The surface that the binder covers on this target is a shallow, mixed one. A loop of small and greasy residues runs into a helix that begins with a proline and ends among arginines, and a neighbouring helix and another loop complete the site. The target is thioredoxin-dependent peroxiredoxin from Tsukamurella, one of a family of enzymes that break down peroxides. Every structure and every outcome described here was computed by a prediction model; nothing was measured at the bench.

Target sequence: MRIGQQAPDFALPDRTGTVRTLSELRGDGRAAVFFYLTAGLPVCVAEVGRFRDAGEEFDRRGTARIGISMDPLVRTQAFADVMEPGFPLLTDADGAVAARYDVKRGKFAVAPVRRQTFLIDTDGTVLHIVVGELRAVAHVEETLAFLRTLSG

In that numbering, the loop is L37 to L41, and the helix after it runs from P42 past V43, V45, A46 and G49 to R50, R52 and D53. The neighbouring helix offers R75, A78, V82 and M83, and the other loop offers V110 and P112. The site therefore has nonpolar ground in its middle and mostly positive charge at its edges.

The binder was a 72-residue minibinder made of three helices. The model could not place the starting design on the target with any confidence, so its contacts were unknown at the outset.

Starting binder: GLERQLEILEEAFENLPAEYTEILFEPLQDLMIIAERSGADDALWRRMARFSARIFERHARSERRKRRRRRQ

Modelled complex:
Amino acid sequence: MRIGQQAPDFALPDRTGTVRTLSELRGDGRAAVFFYLTAGLPVCVAEVGRFRDAGEEFDRRGTARIGISMDPLVRTQAFADVMEPGFPLLTDADGAVAARYDVKRGKFAVAPVRRQTFLIDTDGTVLHIVVGELRAVAHVEETLAFLRTLSG
Amino acid sequence: GLERQLEILEEAFENLPAEYTEILFEPLQDLMIIAERSGADDALWRRMARFSARIFERHARSERRKRRRRRQ
């Protein structure tokens, strides 16, 4: 996945089982799509909590927040119930969306996906990519820092 | 087992000052990785996930209090 490419669309269930798409969730604005390893892990809790707590700024900057993992729907539902993130957490149970974003790991890996956040511009292209496994909350900070450099 | 180790972390959480509770993130994460590999049931997993959220919320609240005090 490279900056300037069209972001792959997806159709994935949220906590209620309702299918959500990137194009619908992004609308005419931007989106921050982040992949996380496993619902409930402390690093994932911290990441989702920071995305939640920054909601007013993301809203002011017209940027939807979307979290994706390979967890079963029942775990995603429980995680969303605990966190109350204010944005969708989507289930990519077979990893097909993770594969299209080039973040799916092989079957022998410790974690099912690479932790990456894709900032998607108003034209649907990838504008910025945040990478890093160890500092998951840095993904929120770097995404916002990048958004702040943009005019309007 | 896993429940006993979780109880140890929960007890530590109750006894640590709020500004130090983030030290529990790594051991809890390690425990949850072991639990996933061992096929822990959903009830135990939910308990661990709730505890993760409690640690995060206490740490976040502590960080907000520190920022206010620096302004005084």
């Amino acid at each position: 996945m490279r900056i300037g490419q069209q972001a792959p669309d997806f159709a994935l269930p949220d906590r209620t089982g309702t299918v959500r798409t990137l194009s619908e969730l992004r609308g005419d604005g931007r989106a921050a799509v982040f992949f996380y390893l496993t619902a409930g892990l402390p690093v994932c809790v911290a990441e989702v909590g920071r995305f939640r707590d920054a909601g007013e700024e993301f809203d002011r900057r017209g940027t939807a927040r979307i979290g994706i993992s390979m967890d079963p729907l029942v775990r995603t539902q429980a995680f969303a119930d605990v966190m109350e993130p204010g944005f969708p957490l989507l289930t990519d149970a077979d990893g097909a969306v993770a594969a299209r974003y080039d973040v799916k790991r092989g079957k022998f890996a410790v974690a099912p996906v690479r932790r990456q956040t894709f900032l998607i511009d108003t034209d649907g292209t990838v504008l910025h990519i945040v990478v890093g496994e160890l500092r998951a909350v840095a993904h929120v900070e770097e995404t916002l820092a990048f958004l702040r450099t943009l005019s309007g | 087992g896993l429940e006993r180790q979780l109880e140890i972390l929960e007890e530590a959480f109750e006894n640590l000052p709020a500004e130090y509770t983030e030290i529990l993130f790594e051991p809890l994460q390690d425990l949850m990785i072991i639990a996933e590999r061992s096929g822990a049931d959903d009830a135990l997993w939910r308990r661990m996930a709730r505890f993760s959220a409690r640690i995060f919320e206490r740490h976040a609240r502590s960080e907000r209090r520190k920022r206010r005090r620096r302004r005084q």

Trial 1 made the substitutions Q29L, in the binder's helix 2, and R50M, in helix 3. Together they were expected to hurt binding, and the starting design remained the running best. Both replaced a polar or charged side chain with a greasy one. Neither the old pose nor the new one was reliable, so no contacts could be compared and the result stayed unexplained.

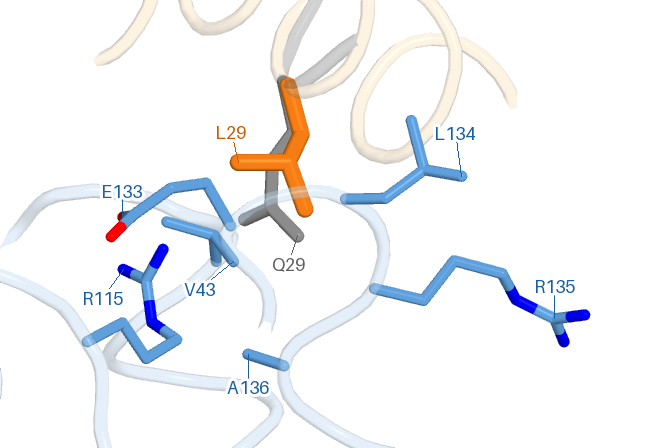
Binder substitution Q29L, with the old side chain gray, the new one orange and target residues including V43, R115 and L134 blue; the old binder is laid onto the new pose. Here and below, any dashes link polar atoms that lie close in one sampled model; a bond that most other predictions lack is treated as absent in the text.

Trial 2 took the same starting design and changed four residues of helix 3: W45Y, S52D, F56V and E57P. The set was predicted to weaken binding, and it was set aside. Again there was no trustworthy pose before or after. One likely contributor was E57P, since proline fits poorly inside a helix, but the four changes were never separated.

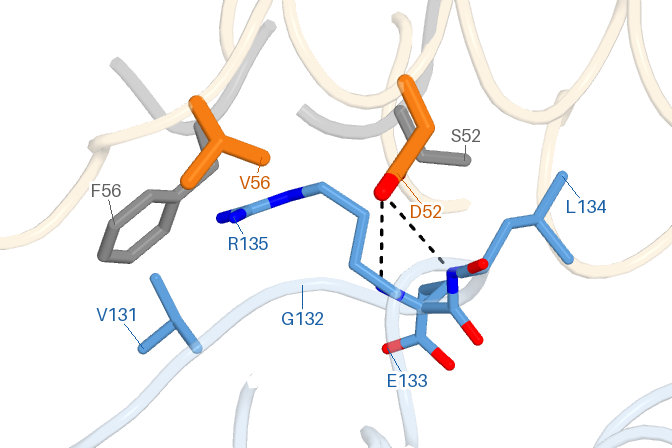
Binder substitutions S52D and F56V, drawn with target residues V131, G132, E133, L134 and R135; the old binder is laid onto the new pose.

Trial 3 paired L2F, in helix 1, with D42E, in helix 3. This pair was expected to help, and it became the running best. The model now gave a usable pose, in which E42 lay against the target's R75 and formed a salt bridge with it. F2 had no lasting contact with the target. The opposite charges of E42 and R75 probably favored the pose, although the earlier contacts of D42 were unknown and L2F was not tested alone.

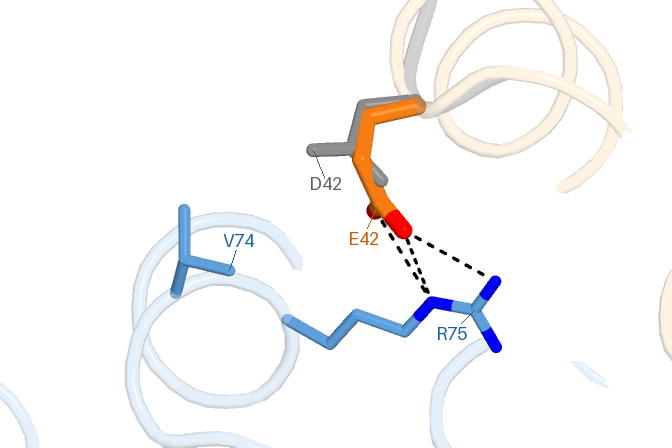
Binder substitution D42E, drawn with target residues V74 and R75.

Trial 4 built on that design with E36Y in helix 2 and R47E and A53V in helix 3. The model favored the trio, which was carried forward as the running best. E36 had formed a salt bridge with the target's R75; Y36 gave that up and rested on T38 and P112 instead. A53 had only grazed V45, V82 and M83, whereas V53 sat firmly against all three, plausibly because valine is larger than alanine. Residue 47 had no steady contact with the target in either form.

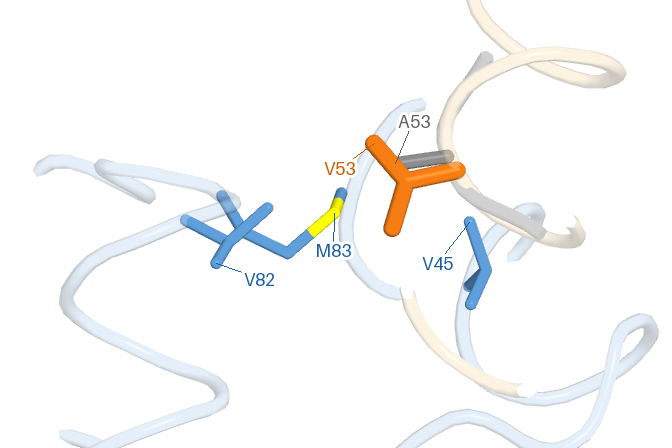
Binder substitution A53V, drawn with target residues V45, V82 and M83.

Trial 5 tested L28V in helix 2 and F56L in helix 3. The predicted harm was large, and the running best did not change. Before the substitutions, L28 pressed on the target's P42, and F56 covered V45, A46 and G49. Afterwards the model had no dependable placement for the binder. Both new side chains were nonpolar but smaller, so lost bulk is a reasonable suspicion, shared between the two positions.

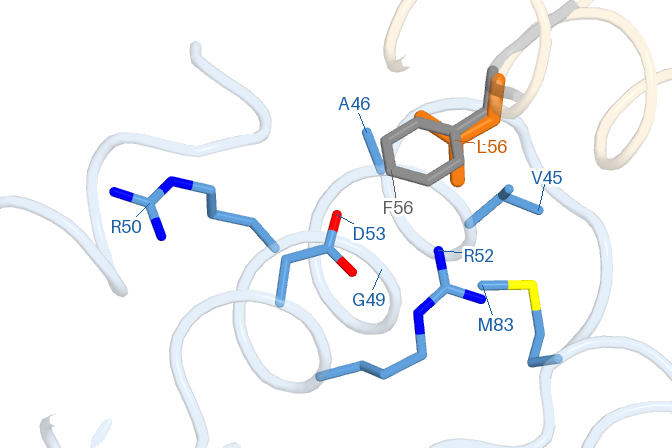
Binder substitution F56L, drawn with target residues including V45, A46, G49 and R50; the variant is laid onto the earlier design's pose.

Trial 6 combined E22P and Y36E, both in helix 2, with A60V in helix 3. Binding was expected to suffer, and the trio was dropped. Y36 had been resting on the target's T38 and P112; E36 exchanged those neighbors for a salt bridge with R75. V60 just reached D53, where A60 had touched nothing steadily, and residue 22 made no steady contact in either form. The unchanged Q29 also lost its packing against L41. The charged side chain perhaps could not replace the nonpolar surface of tyrosine, but E22P and A60V clouded the comparison.

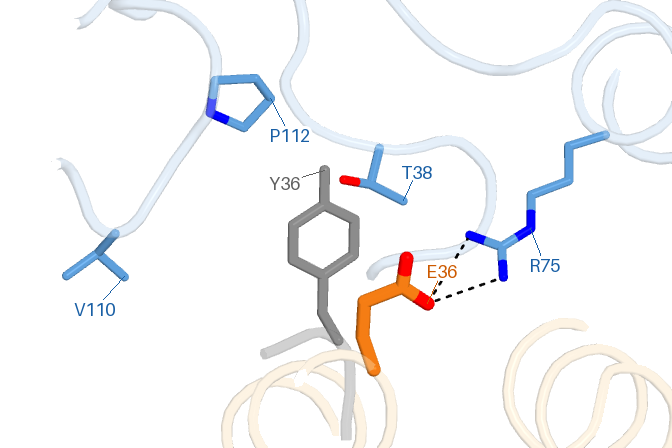
Binder substitution Y36E, drawn with target residues T38, R75, V110 and P112.

Trial 7 brought in Q29D and Y36D in helix 2 and S52W in helix 3. The prediction turned sharply against this set, so the running best stood. In that design, Q29 lay over the target's L41, P42 and V43 and its side chain hydrogen-bonded to the backbone of V43. Y36 covered T38 and P112, while S52 hydrogen-bonded to the backbone of G40 and touched P42. None of this could be traced in the variant, whose pose was unreliable. Tryptophan is far bulkier than serine and may not have fitted, though any of the three could have done the damage.

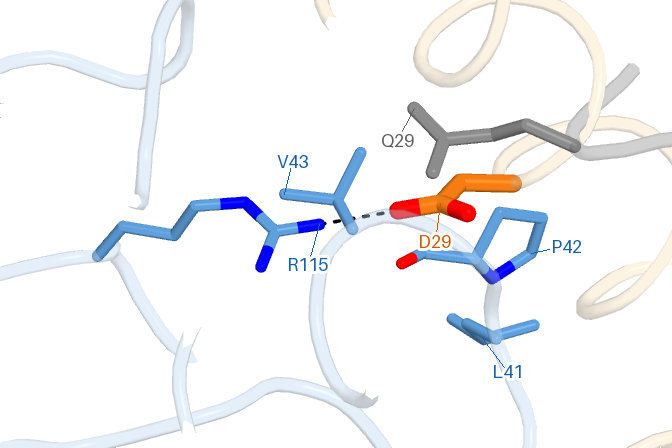
Binder substitution Q29D, drawn with target residues L41, P42, V43 and R115.

Trial 8 changed Q29L and R37A in helix 2, and A49P and E57Y in helix 3. It was predicted to be far weaker than the running best, which was kept. At stake were the contacts of Q29 with L41, P42 and V43, a light touch of R37 on V110, the packing of A49 on G40, and a salt bridge from E57 to the target's R52. No confident pose survived to show what replaced them. Proline within helix 3 was a probable source of trouble, and tyrosine could not supply the negative charge of E57.

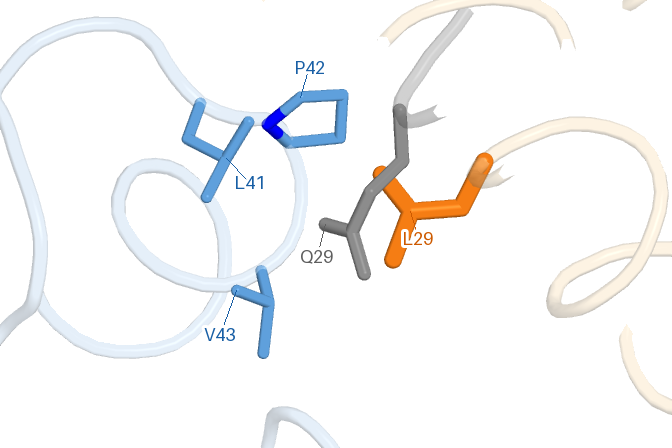
Binder substitution Q29L, drawn with target residues L41, P42 and V43; the variant is laid onto the earlier design's pose.

Trial 9 made Y36L in helix 2 and E47R in helix 3. The model expected almost no difference, and the running best was retained. Y36 had packed on T38 and P112; L36 only skimmed T38, R75 and V110. Residue 47 stayed clear of steady target contact despite its reversed charge. Leucine may have kept enough nonpolar character to serve here, even with lighter contacts.

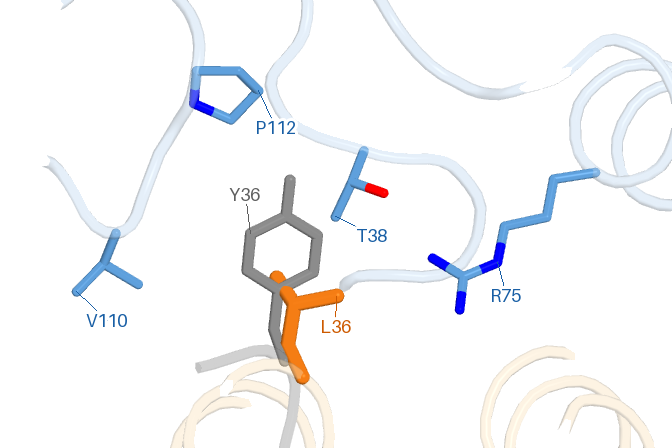
Binder substitution Y36L, drawn with target residues T38, R75, V110 and P112.

Trial 10 introduced I33F and R37Y in helix 2 together with F56L in helix 3. A large loss was predicted, and the variant was discarded. I33 had lightly touched the target's L41 and V110, R37 had brushed V110, and F56 had covered V45, A46 and G49. The variant's placement was too uncertain to read. The smaller leucine at 56 may again have left a gap, but the larger side chains at 33 and 37 were equally open to blame.

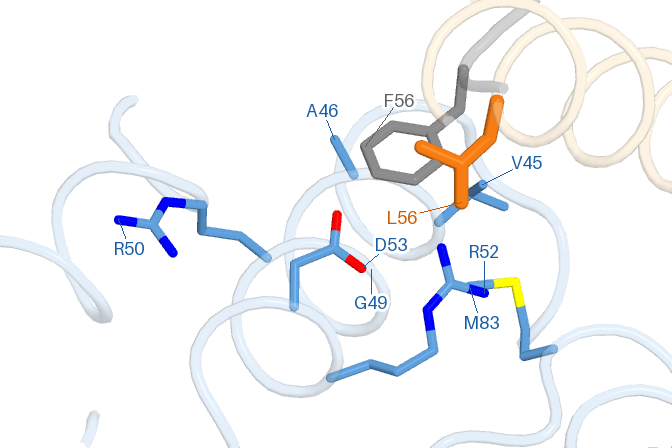
Binder substitution F56L, drawn with target residues including V45, A46, G49 and M83.

Trial 11 shortened two acids of helix 3, with E42D and E57D. The change was expected to hurt, and both glutamates stayed in the running best. Yet the salt bridges persisted: D42 still paired with the target's R75, and D57 with R52. What disappeared was the packing of the unchanged Y36 on P112. Aspartate carries the same charge on a shorter side chain, so the pairings may have been kept at some cost to the fit around them.

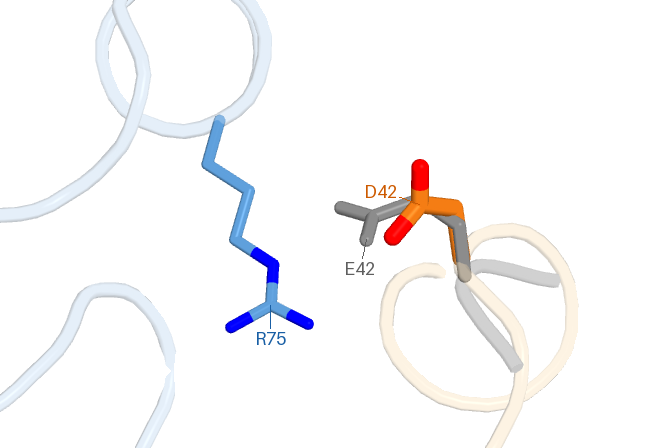
Binder substitution E42D, drawn with target residue R75.

Trial 12 altered L16V, in a loop, and R46Q, A60V and R67A, all in helix 3. This group was predicted to help by a large margin and became the running best. R46 had grazed the target's A78; Q46 grazed both R75 and A78. V60 now reached D53 lightly, while residues 16 and 67 had no steady target contact in either form. Elsewhere, I33 settled against L41 and R64 gained a salt bridge with D53, but F25 and S52 lost their packing on P42. The new pairing of opposite charges may have contributed; the contacts do not account for so large a gain, nor show which substitution mattered.

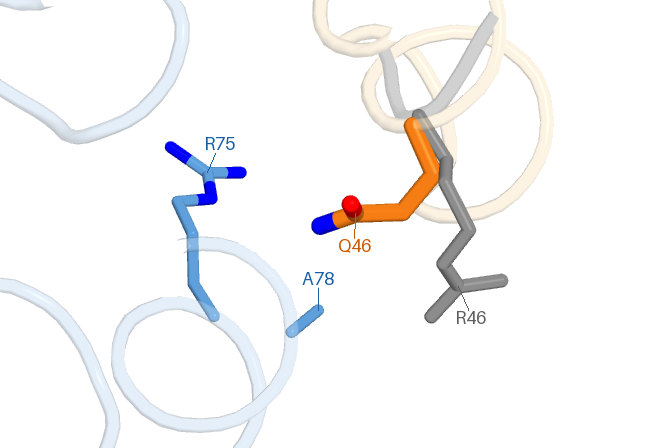
Binder substitution R46Q, drawn with target residues R75 and A78.

Trial 13 replaced neighbors in helix 3, with W45Q and Q46E. Binding was expected to be much weaker, so neither was adopted. W45 had packed on the target's T38 and R75 and its side chain had hydrogen-bonded to the backbone of A39; Q46 had only light contact with R75 and A78. The model then lost confidence in the pose. Glutamine lacks the broad aromatic surface of tryptophan, which is a likely part of the loss, with the share of Q46E unresolved.

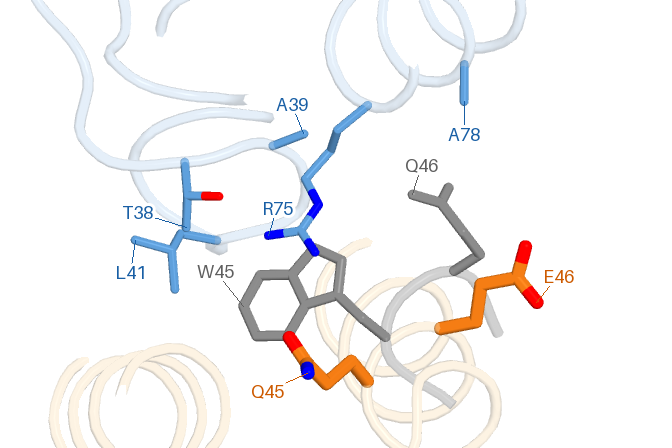
Binder substitutions W45Q and Q46E, drawn with target residues T38, A39, L41, R75 and A78.

Trial 14 joined S38A, in helix 2, to K66E, in helix 3. The pair was predicted to improve binding and was carried into the running best. Neither position had steady contact with the target before or after. The visible gains lay elsewhere: Y36 now also packed on L37, and E63 formed a salt bridge with the target's R50. That attraction between opposite charges may have helped, but how the two substitutions brought it about is not evident.

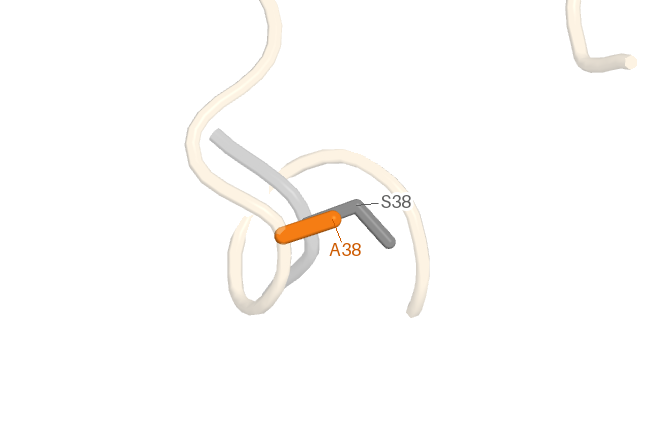
Binder substitution S38A, with no target residue close enough to be drawn.

Trial 15 tried I33T in helix 2 with E42K and V60A in helix 3. The variant was expected to bind far less well, and the running best was left alone. T33 merely touched L41, where I33 had packed on it. K42 lost the salt bridge with R75, and A60 kept a light touch on D53 but not on R50. W45 also lost its packing on R75, and E63 its salt bridge with R50. Putting a positive lysine near a positive arginine was probably unfavorable, though the other two changes may have added to the harm.

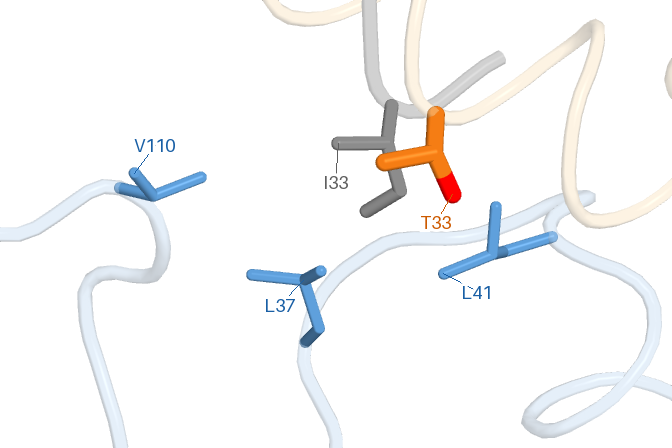
Binder substitution I33T, drawn with target residues L37, L41 and V110.

Trial 16 consisted of M32Q and R37E in helix 2 and E57K in helix 3. A severe loss was predicted, and the set was rejected. M32 had packed on G40, L41 and P42, R37 on V110, and E57 had held its salt bridge with R52. No reliable pose remained. Lysine at 57 would carry the same charge as R52, a plausible cause of trouble, alongside the loss of a greasy side chain at 32.

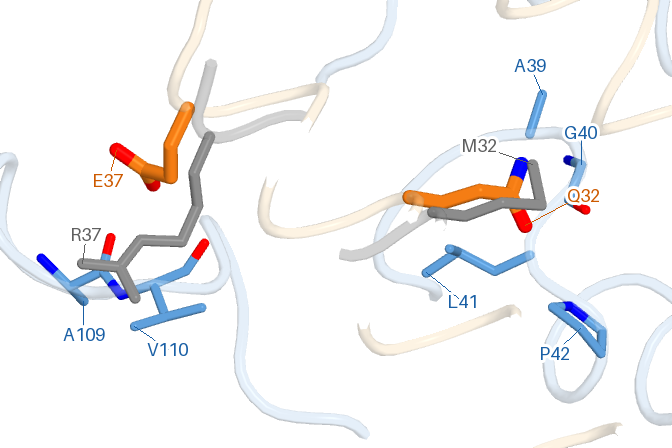
Binder substitutions M32Q and R37E, drawn with target residues including G40, L41, P42 and V110.

Trial 17 placed aspartate at two positions, Q29D in helix 2 and Q46D in helix 3. The model expected a marked loss, and the running best kept both glutamines. D29 retained its packing on P42 and V43 and the hydrogen bond to the backbone of V43, but no longer packed on L41. D46 lost the light contacts with R75 and A78, and Y36 came away from L37, while S52 gained packing on P42. The shorter side chains may explain some lost reach, but not the size of the predicted drop.

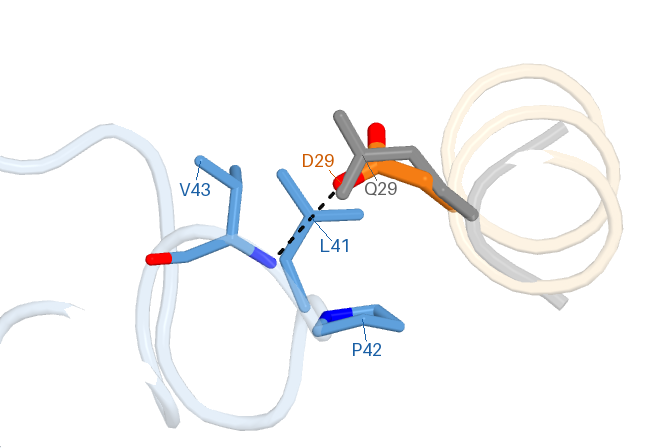
Binder substitution Q29D, drawn with target residues L41, P42 and V43.

The overall best was therefore the design from trial 14, predicted to bind far better than the starting one and placed on the target with confidence.

Final binder: GFERQLEILEEAFENVPAEYTEILFEPLQDLMIIAYRAGADEALWQEMARFSVRIFERHVRSERREARRRRQ

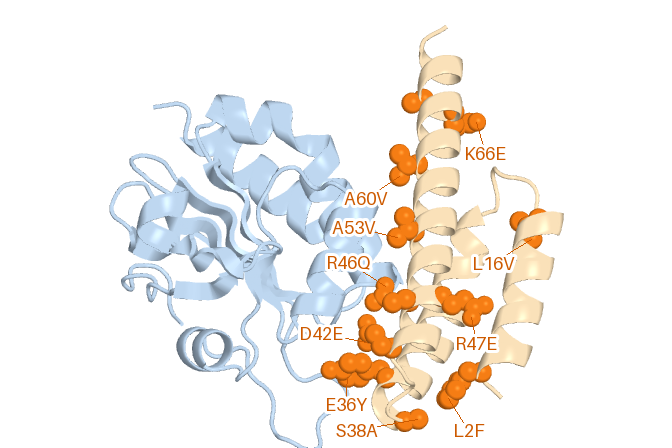
The whole final complex, with the target pale blue, the binder pale orange and the side chains that differ from the start shown as orange spheres.

Taken together, the predictions favored a binder that laid nonpolar side chains along the middle of this site and acids against its arginines. In helix 2, L28, M32 and I33 covered the stretch from G40 to P42, and the smaller or more polar replacements tried there all came in losing groups. Q29 suited its place beside V43; neither leucine nor aspartate held up there in any combination. Position 36 favored a sizeable nonpolar surface: tyrosine served well, leucine looked about equal, and acids fared worse in mixed sets.

In helix 3, the predictions favored broad aromatics at W45 and F56, valine at 53, and small residues at A49 and S52. Glutamate suited positions 42 and 57, facing R75 and R52; aspartate kept both bridges but was still expected to bind less well. E63 and R64 added pairings with R50 and D53. The things to avoid were lysine opposite those arginines, proline within the helices, and acids at 29 or 46, though most of these warnings come from substitutions made together. The gains that accompanied changes at 2, 16, 38, 47, 60, 66 and 67 cannot be assigned to any one of them.